The surface this binder covers is a largely hydrophobic, mostly helical face of a bacterial transposase zinc-ribbon domain-containing protein, with charged and polar side chains around its rim. All structures and binding outcomes here come from computational prediction, with nothing measured at the bench.

Target sequence: MKTPKYTIDTLHKEFPNDDVCLDFIFQKRYGHLDYCPKCGVITKFYRIKTRKYYKCPHCAFELYPLANTIFHKSDTPLTKWFFAIYLFSNGKNGTSAKELERHLGVTYKTAWRMAKQIRLMLQENGGMLSGIIVSSTP

The starting binder, 76 residues forming two helices joined by a loop: QEEEEEELEEEIDEVESQLERAKFLFVLDYIINQYAGGPNKKEYKKDQKRMMKEIKRLQRRLRILRRRLARVRAAQ

Structure prediction before any mutation:
């Protein structure tokens, strides 16, 4: 891959830690909410700093931005998940588990599981767009 | 001449950077929302369409710039 301006370094500047990644995911899933869906109060959810969820300040209702995503129950940092997704999205030749292991500094077993989950997500419902996003070229 | 070539190379780098980011964000958004059952599925679909349109716009722009660069290089 050529490394123009949006490279691994640029990605890390945009998503430097898991807190930034988590907030990005929260805003994508729940940023449209101007109110608590449980109690109905117009409010903004606040982050529980030591945990990976957000809470209504009025009724304590909890929103878990990672629930029902491939990130759920993963011990792998979100920054590494974002980097793996970056590699897959830019048409690399079937990004291998060995390549992920090397780039992410995770075990081969972890890299293989990450790659499998990303591929399944993209193949299952992303097939209409696979020619643009996930490389089908050998 | 050399100045035009350098300007085109810089613009190509910038468009390539924008395209790589756009592809990454599209795939990331798709993954985040695929099983999340986001409460606003219509809005998600609208955003997905908008992002794909931007990706296609950038790809077209890049193709144009690369042709221009090839012509400039051939004319030296």

The binder's first helix makes most of the contacts, laying Phe24, Val27, Leu28 and Ile31 around target Ile85. Each mutant is built on and compared with the incumbent, the best design so far. Substitutions always refer to the binder.

With Arg21 to Ile, Ile32 to His, Ala36 to Glu and Pro39 to Gln, the predicted interface is far less stable. No reliable pose emerges, so the new contacts are unknown. In the first helix, Arg21 had a salt bridge to target Glu14, and Ile32 lay against target Phe24, Ile25, Lys28 and Arg29. The two loop residues hardly reached the target. A polar histidine in that greasy site is one suspect among several.

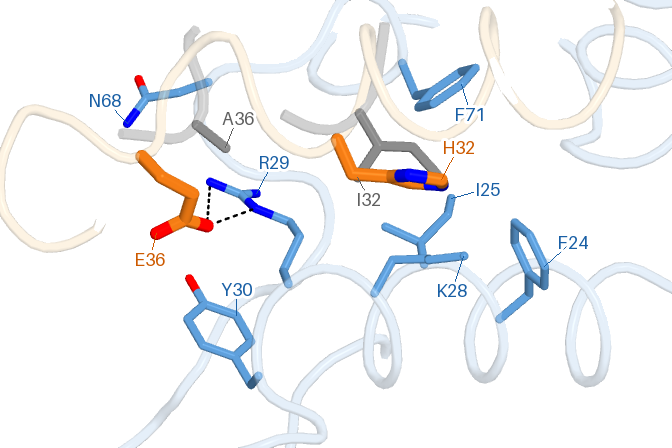
Ile32 to His and Ala36 to Glu near target Phe24, Ile25 and Arg29, with old side chains gray, new ones orange and target residues blue. Dashes in these pictures mark polar contacts in a single prediction; the description keeps to bonds found in a majority of the models.

The mutant combining Arg21 to Tyr and Tyr30 to Leu should bind about as avidly as the incumbent, which stays. Tyr21 trades the salt bridge for packing on target Thr10 and Glu14. Leu30, late in the first helix, cannot hydrogen-bond to the backbone of target Met121 and Asn125 as tyrosine did, but it reaches target Met128 and Leu129. New packing may offset the lost polar contacts.

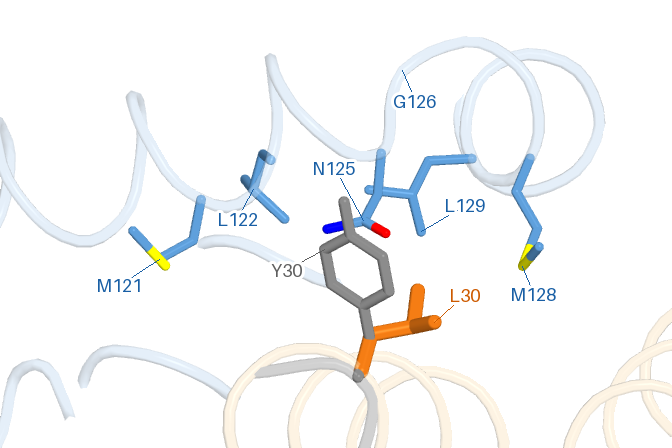
Tyr30 to Leu beside target Met121, Asn125, Met128 and Leu129.

The predicted effect of Glu20 to Ser with Tyr35 to Asn is improved target engagement, and both are carried forward. In the first helix, Ser20 gives up glutamate's hydrogen bond to target Tyr86, keeps the backbone bond to target Asn90 and adds another to that residue. Loop position 35 only grazes target Asn68 either way. A short, neutral hydroxyl may fit this rim better, though neither substitution is tested alone.

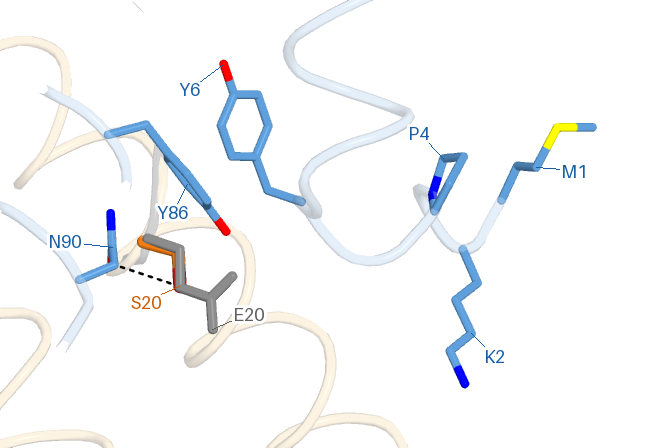
Glu20 to Ser near target Tyr86 and Asn90.

Given Glu10 to Asp and Asp29 to Ser, both in the first helix, the binder is predicted to perform like the incumbent, and neither is kept. Position 10 loses only a glancing contact with target Lys2. Ser29 still leans on target Lys28 but cannot form a salt bridge. Binder Asp47 forms one instead, which may explain the tolerance.

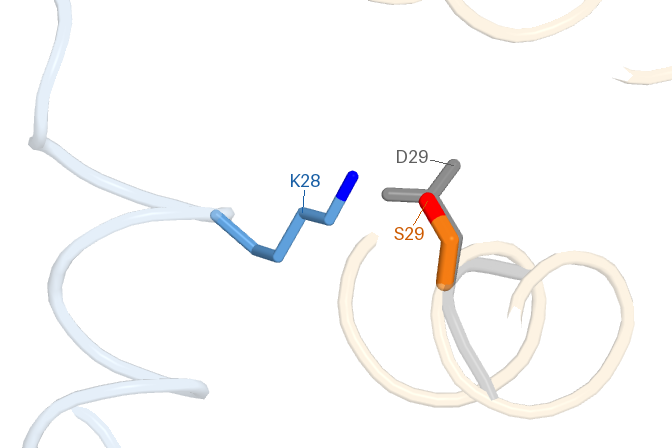
Asp29 to Ser next to target Lys28.

With Leu28 to Arg, Asn35 to Gln, Asn40 to Tyr and Met51 to Gln, predicted affinity falls sharply. Leu28 nestled among target Phe24, Phe82 and Ile85, whereas arginine keeps only Phe24, and binder Phe24 also loses target Phe82. In the loop, Gln35 gains packing on target Met121 and Tyr40 bonds to the backbone of target His32, while position 51 had little contact to lose. Putting a charge in the hydrophobic center seems the likeliest cost.

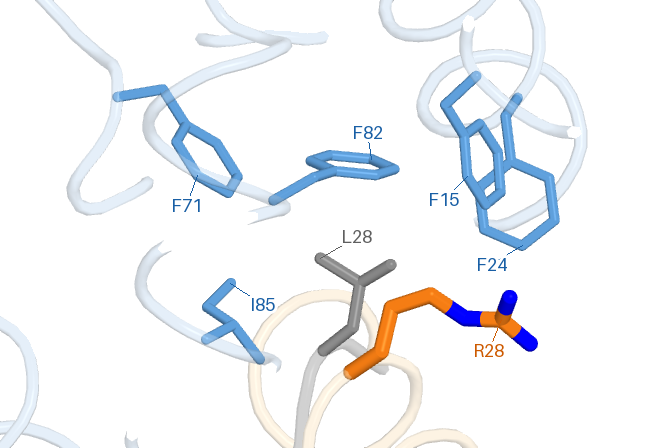
Leu28 to Arg among target Phe24, Phe82 and Ile85.

Next come Glu14 to Phe, Phe26 to Leu, Ile32 to Phe and Asn40 to Ala. Modelled binding is greatly diminished. Phe14 swaps a hydrogen bond to target Thr3 for packing, Leu26 keeps target Leu129 but loses Ile132, and Ala40 nearly lets go of target His32. Phe32 actually extends isoleucine's contacts to target Phe71 and Phe82. The ring may crowd the site, or the other losses may add up; the contacts don't settle it.

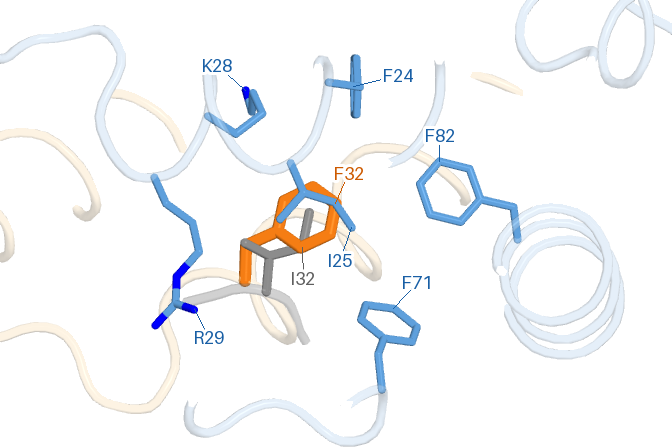
Ile32 to Phe among target Phe24, Ile25, Phe71 and Phe82.

After Ser17 to Ala, Ile31 to Leu, Gln34 to Gly and Gln59 to Arg, the interface is plausibly more stable in the model, and this mutant becomes the incumbent. Ala17 loses serine's hydrogen bonds but still packs on target Lys5 and Tyr6. Leu31 keeps target Ile70, Ile85 and Met121 while dropping Phe71. Arg59, on the second helix, retains a bond to target Ser135 and adds packing and a backbone bond at target Ile132. Gly34 largely leaves target Met121, but its flexibility may help binder Asn35 make a new bond to the backbone of target Glu124. The credit belongs to the group.

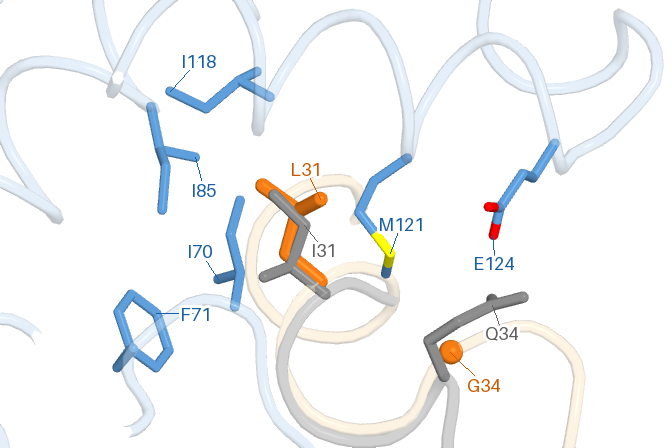
Ile31 to Leu and Gln34 to Gly near target Ile70, Ile85, Met121 and Glu124.

The Asp29 to Asn, Glu43 to Tyr mutant should bind less avidly than the incumbent. Asn29 only brushes target Lys28, where aspartate packed, and Tyr43 on the second helix newly reaches target His32. Binder Tyr30 and Asn35 lose their bonds to the backbone of target Asn125 and Glu124. Since serine was tolerated at 29 earlier, a disturbance around the loop looks likelier than the missing charge alone.

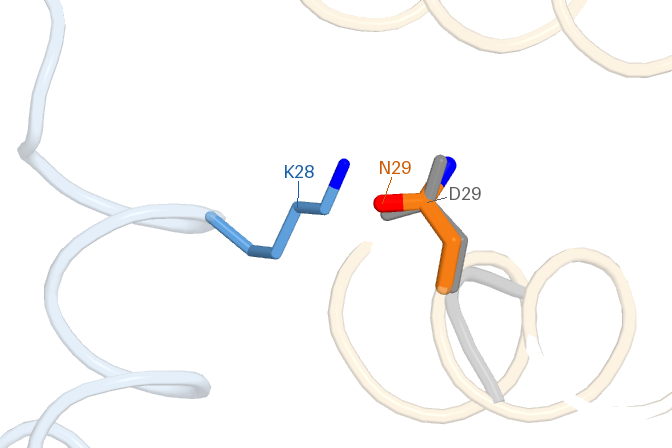
Asp29 to Asn beside target Lys28.

For Lys23 to Leu, Tyr30 to Pro, Pro39 to Phe and Arg59 to Ala, computed target engagement is greatly reduced. Pro30 retains only target Asn125, losing tyrosine's hydrogen bonding and its packing on target Met121, Leu122 and Leu129. Proline also lacks the amide hydrogen a helix needs, so it may distort the main binding helix. Leu23 and Ala59 lose bonds to target Ser136 and Ser135, respectively, and Phe39 abandons proline's packing on target Arg29 and Tyr30.

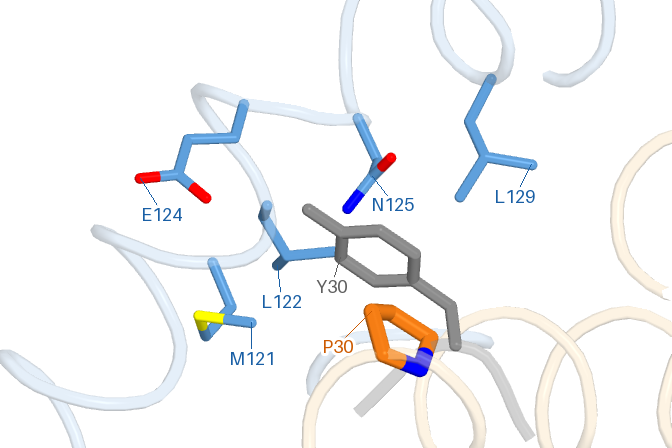
Tyr30 to Pro near target Met121, Leu122, Asn125 and Leu129.

Carrying Phe24 to Met, Leu28 to Met, Tyr30 to Phe and Arg59 to Leu, the binder is expected to underperform the incumbent. Met24 keeps target Leu11, Phe82 and Tyr86 but misses Tyr6, Phe15 and Ile85, suggesting that this pocket wants a broad ring. Met28 preserves leucine's partners. Phe30 packs as tyrosine did, minus the hydrogen bonds, and Leu59 trades arginine's bonds for contact with target Ser136. Any of these losses could contribute.

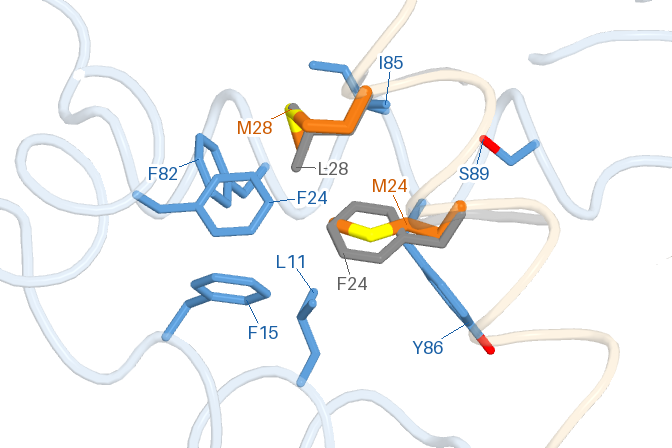
Phe24 to Met and Leu28 to Met against target Leu11, Phe15, Phe82 and Ile85.

Make Arg21 to His, Leu25 to Phe, Val27 to Ala and Leu31 to Trp, all in the first helix, and affinity is predicted to drop steeply. The binder shifts on the target. Trp31 reaches target Trp81, Gln117 and Ile118 but loses Met121, while Ala27 leaves target Ser89 and Ile133 for Met121 and Leu129. Phe25 packs more fully on target Phe15 and Phe24, and His21 lacks the salt bridge. The bulky indole may lever the helix out of position, as binder Ser20 and Tyr30 both lose hydrogen bonds.

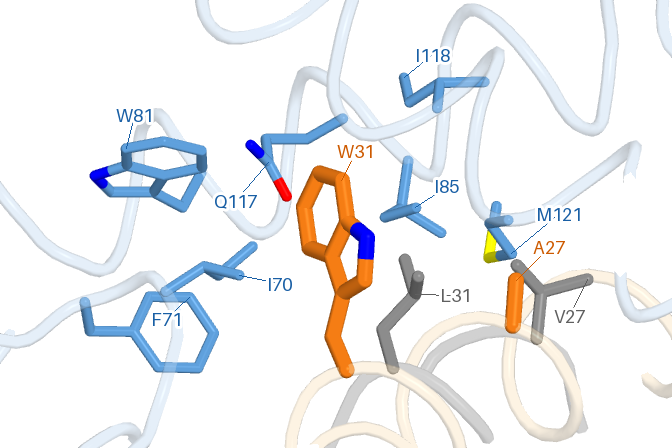
Leu31 to Trp and Val27 to Ala near target Trp81, Ile85, Ile118 and Met121.

Now take Leu28 to Ala with Pro39 to Val. Predicted binding is diminished. Alanine scarcely reaches target Ile85 and loses target Phe24 and Phe82, probably leaving a cavity. Val39 packs on target His32 in place of Arg29 and Tyr30, and binder Asn35 loses its bond to target Glu124, so the loop may share the blame.

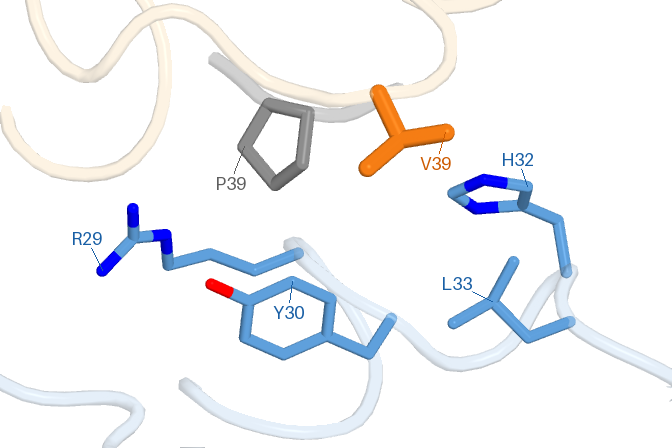
Pro39 to Val near target Arg29, Tyr30 and His32.

The modelled interface after Glu14 to Leu and Met52 to Arg is about as stable as before, so the incumbent stands. Leu14 just grazes target Thr3, where glutamate had no lasting contact. On the second helix, Arg52 keeps target Met128 but releases Ile132, which binder Ile55 picks up. This edge seems forgiving, perhaps because neighbors can cover for each other.

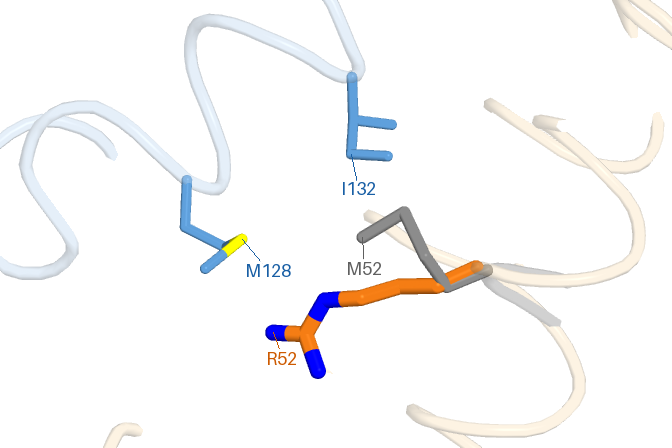
Met52 to Arg beside target Met128 and Ile132.

The mutant with Asp13 to Ser, Leu28 to Ala, Asn40 to Gln and Lys53 to Arg should bind less avidly than the incumbent. Position 13 remains marginal, 53 has no lasting target contact, and Gln40 reproduces asparagine's hydrogen bond and packing with target His32. Ala28 again falls short of leucine's hydrophobic partners. The loop also loses contacts, but a repeated setback with different companions points toward the alanine.

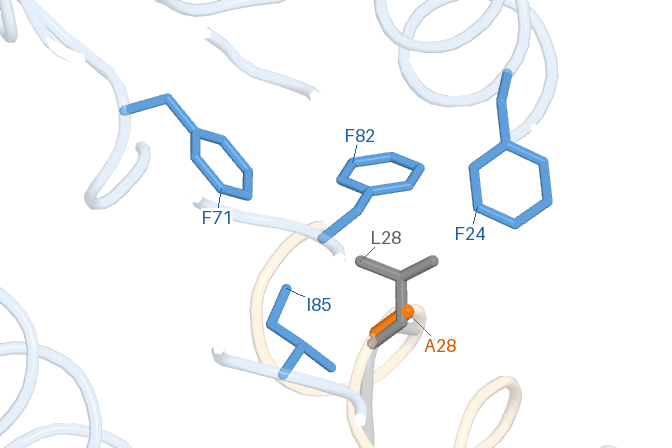
Leu28 to Ala facing target Phe24, Phe82 and Ile85.

Under Lys23 to Phe, Asp29 to Glu, Tyr30 to Leu and Asn40 to Arg, predicted target engagement is reduced. Glu29 gains a salt bridge to target Lys28, and Arg40 holds on to target His32. However, Phe23 loses lysine's bond to target Ser136, and Leu30 loses tyrosine's backbone bonds and its packing on target Met121 and Leu122. Leucine was tolerated here earlier, when it also reached target Met128, so its cost may depend on context.

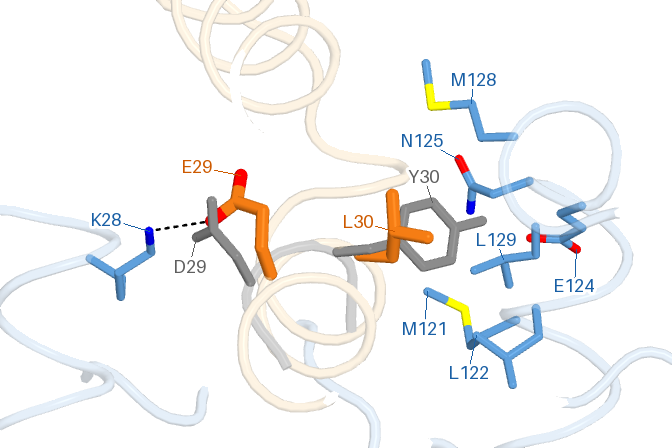
Tyr30 to Leu and Asp29 to Glu with target Lys28, Met121, Asn125 and Leu129.

With Gln48 to Phe and Arg59 to Thr on the second helix, the binder is predicted to perform like the incumbent, and neither is adopted. Phe48 turns a faint contact with target Met128 into real packing. Thr59 loses arginine's bonds to target Ile132 and Ser135. Either the changes offset each other or those bonds matter little.

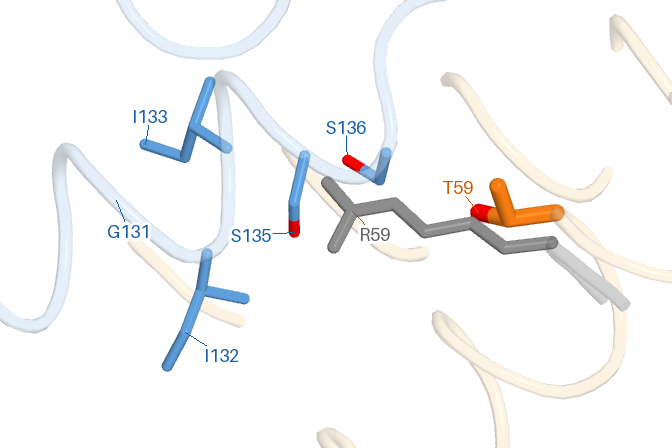
Arg59 to Thr near target Ile132, Ser135 and Ser136.

The best design overall carries Ser17 to Ala, Glu20 to Ser, Ile31 to Leu, Gln34 to Gly, Tyr35 to Asn and Gln59 to Arg. It is predicted to bind better than the start, with a confidently modelled interface.

Final sequence: QEEEEEELEEEIDEVEAQLSRAKFLFVLDYLINGNAGGPNKKEYKKDQKRMMKEIKRLRRRLRILRRRLARVRAAQ

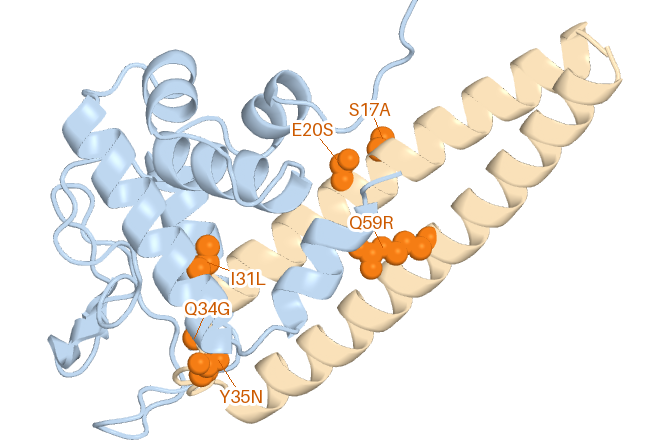
The final complex, with the target pale blue, the binder pale orange and side chains that differ from the start as orange spheres.

Since substitutions always came in groups, these preferences are inferences. The predictions favor a helix with a closely fitted hydrophobic stripe: an aromatic ring at binder position 24 for the pocket around target Leu11, Phe15 and Tyr86, and medium aliphatic side chains at 27, 28, 31 and 32 for the patch around target Phe24, Phe82 and Ile85. Beside it, binder Phe26 covers target Leu129 and Ile132, and Tyr30 combines packing with backbone hydrogen bonds near target Met121.

At the rim, they favor a small polar residue at binder position 20 facing target Asn90, and are compatible with a flexible Gly34 and Asn35 turn. Binder positions 21, 29, 52 and 59 each accept some change. The predictions argue against a charge or a cavity at 28 and proline at 30, and more tentatively against tryptophan at 31 and histidine or phenylalanine at 32.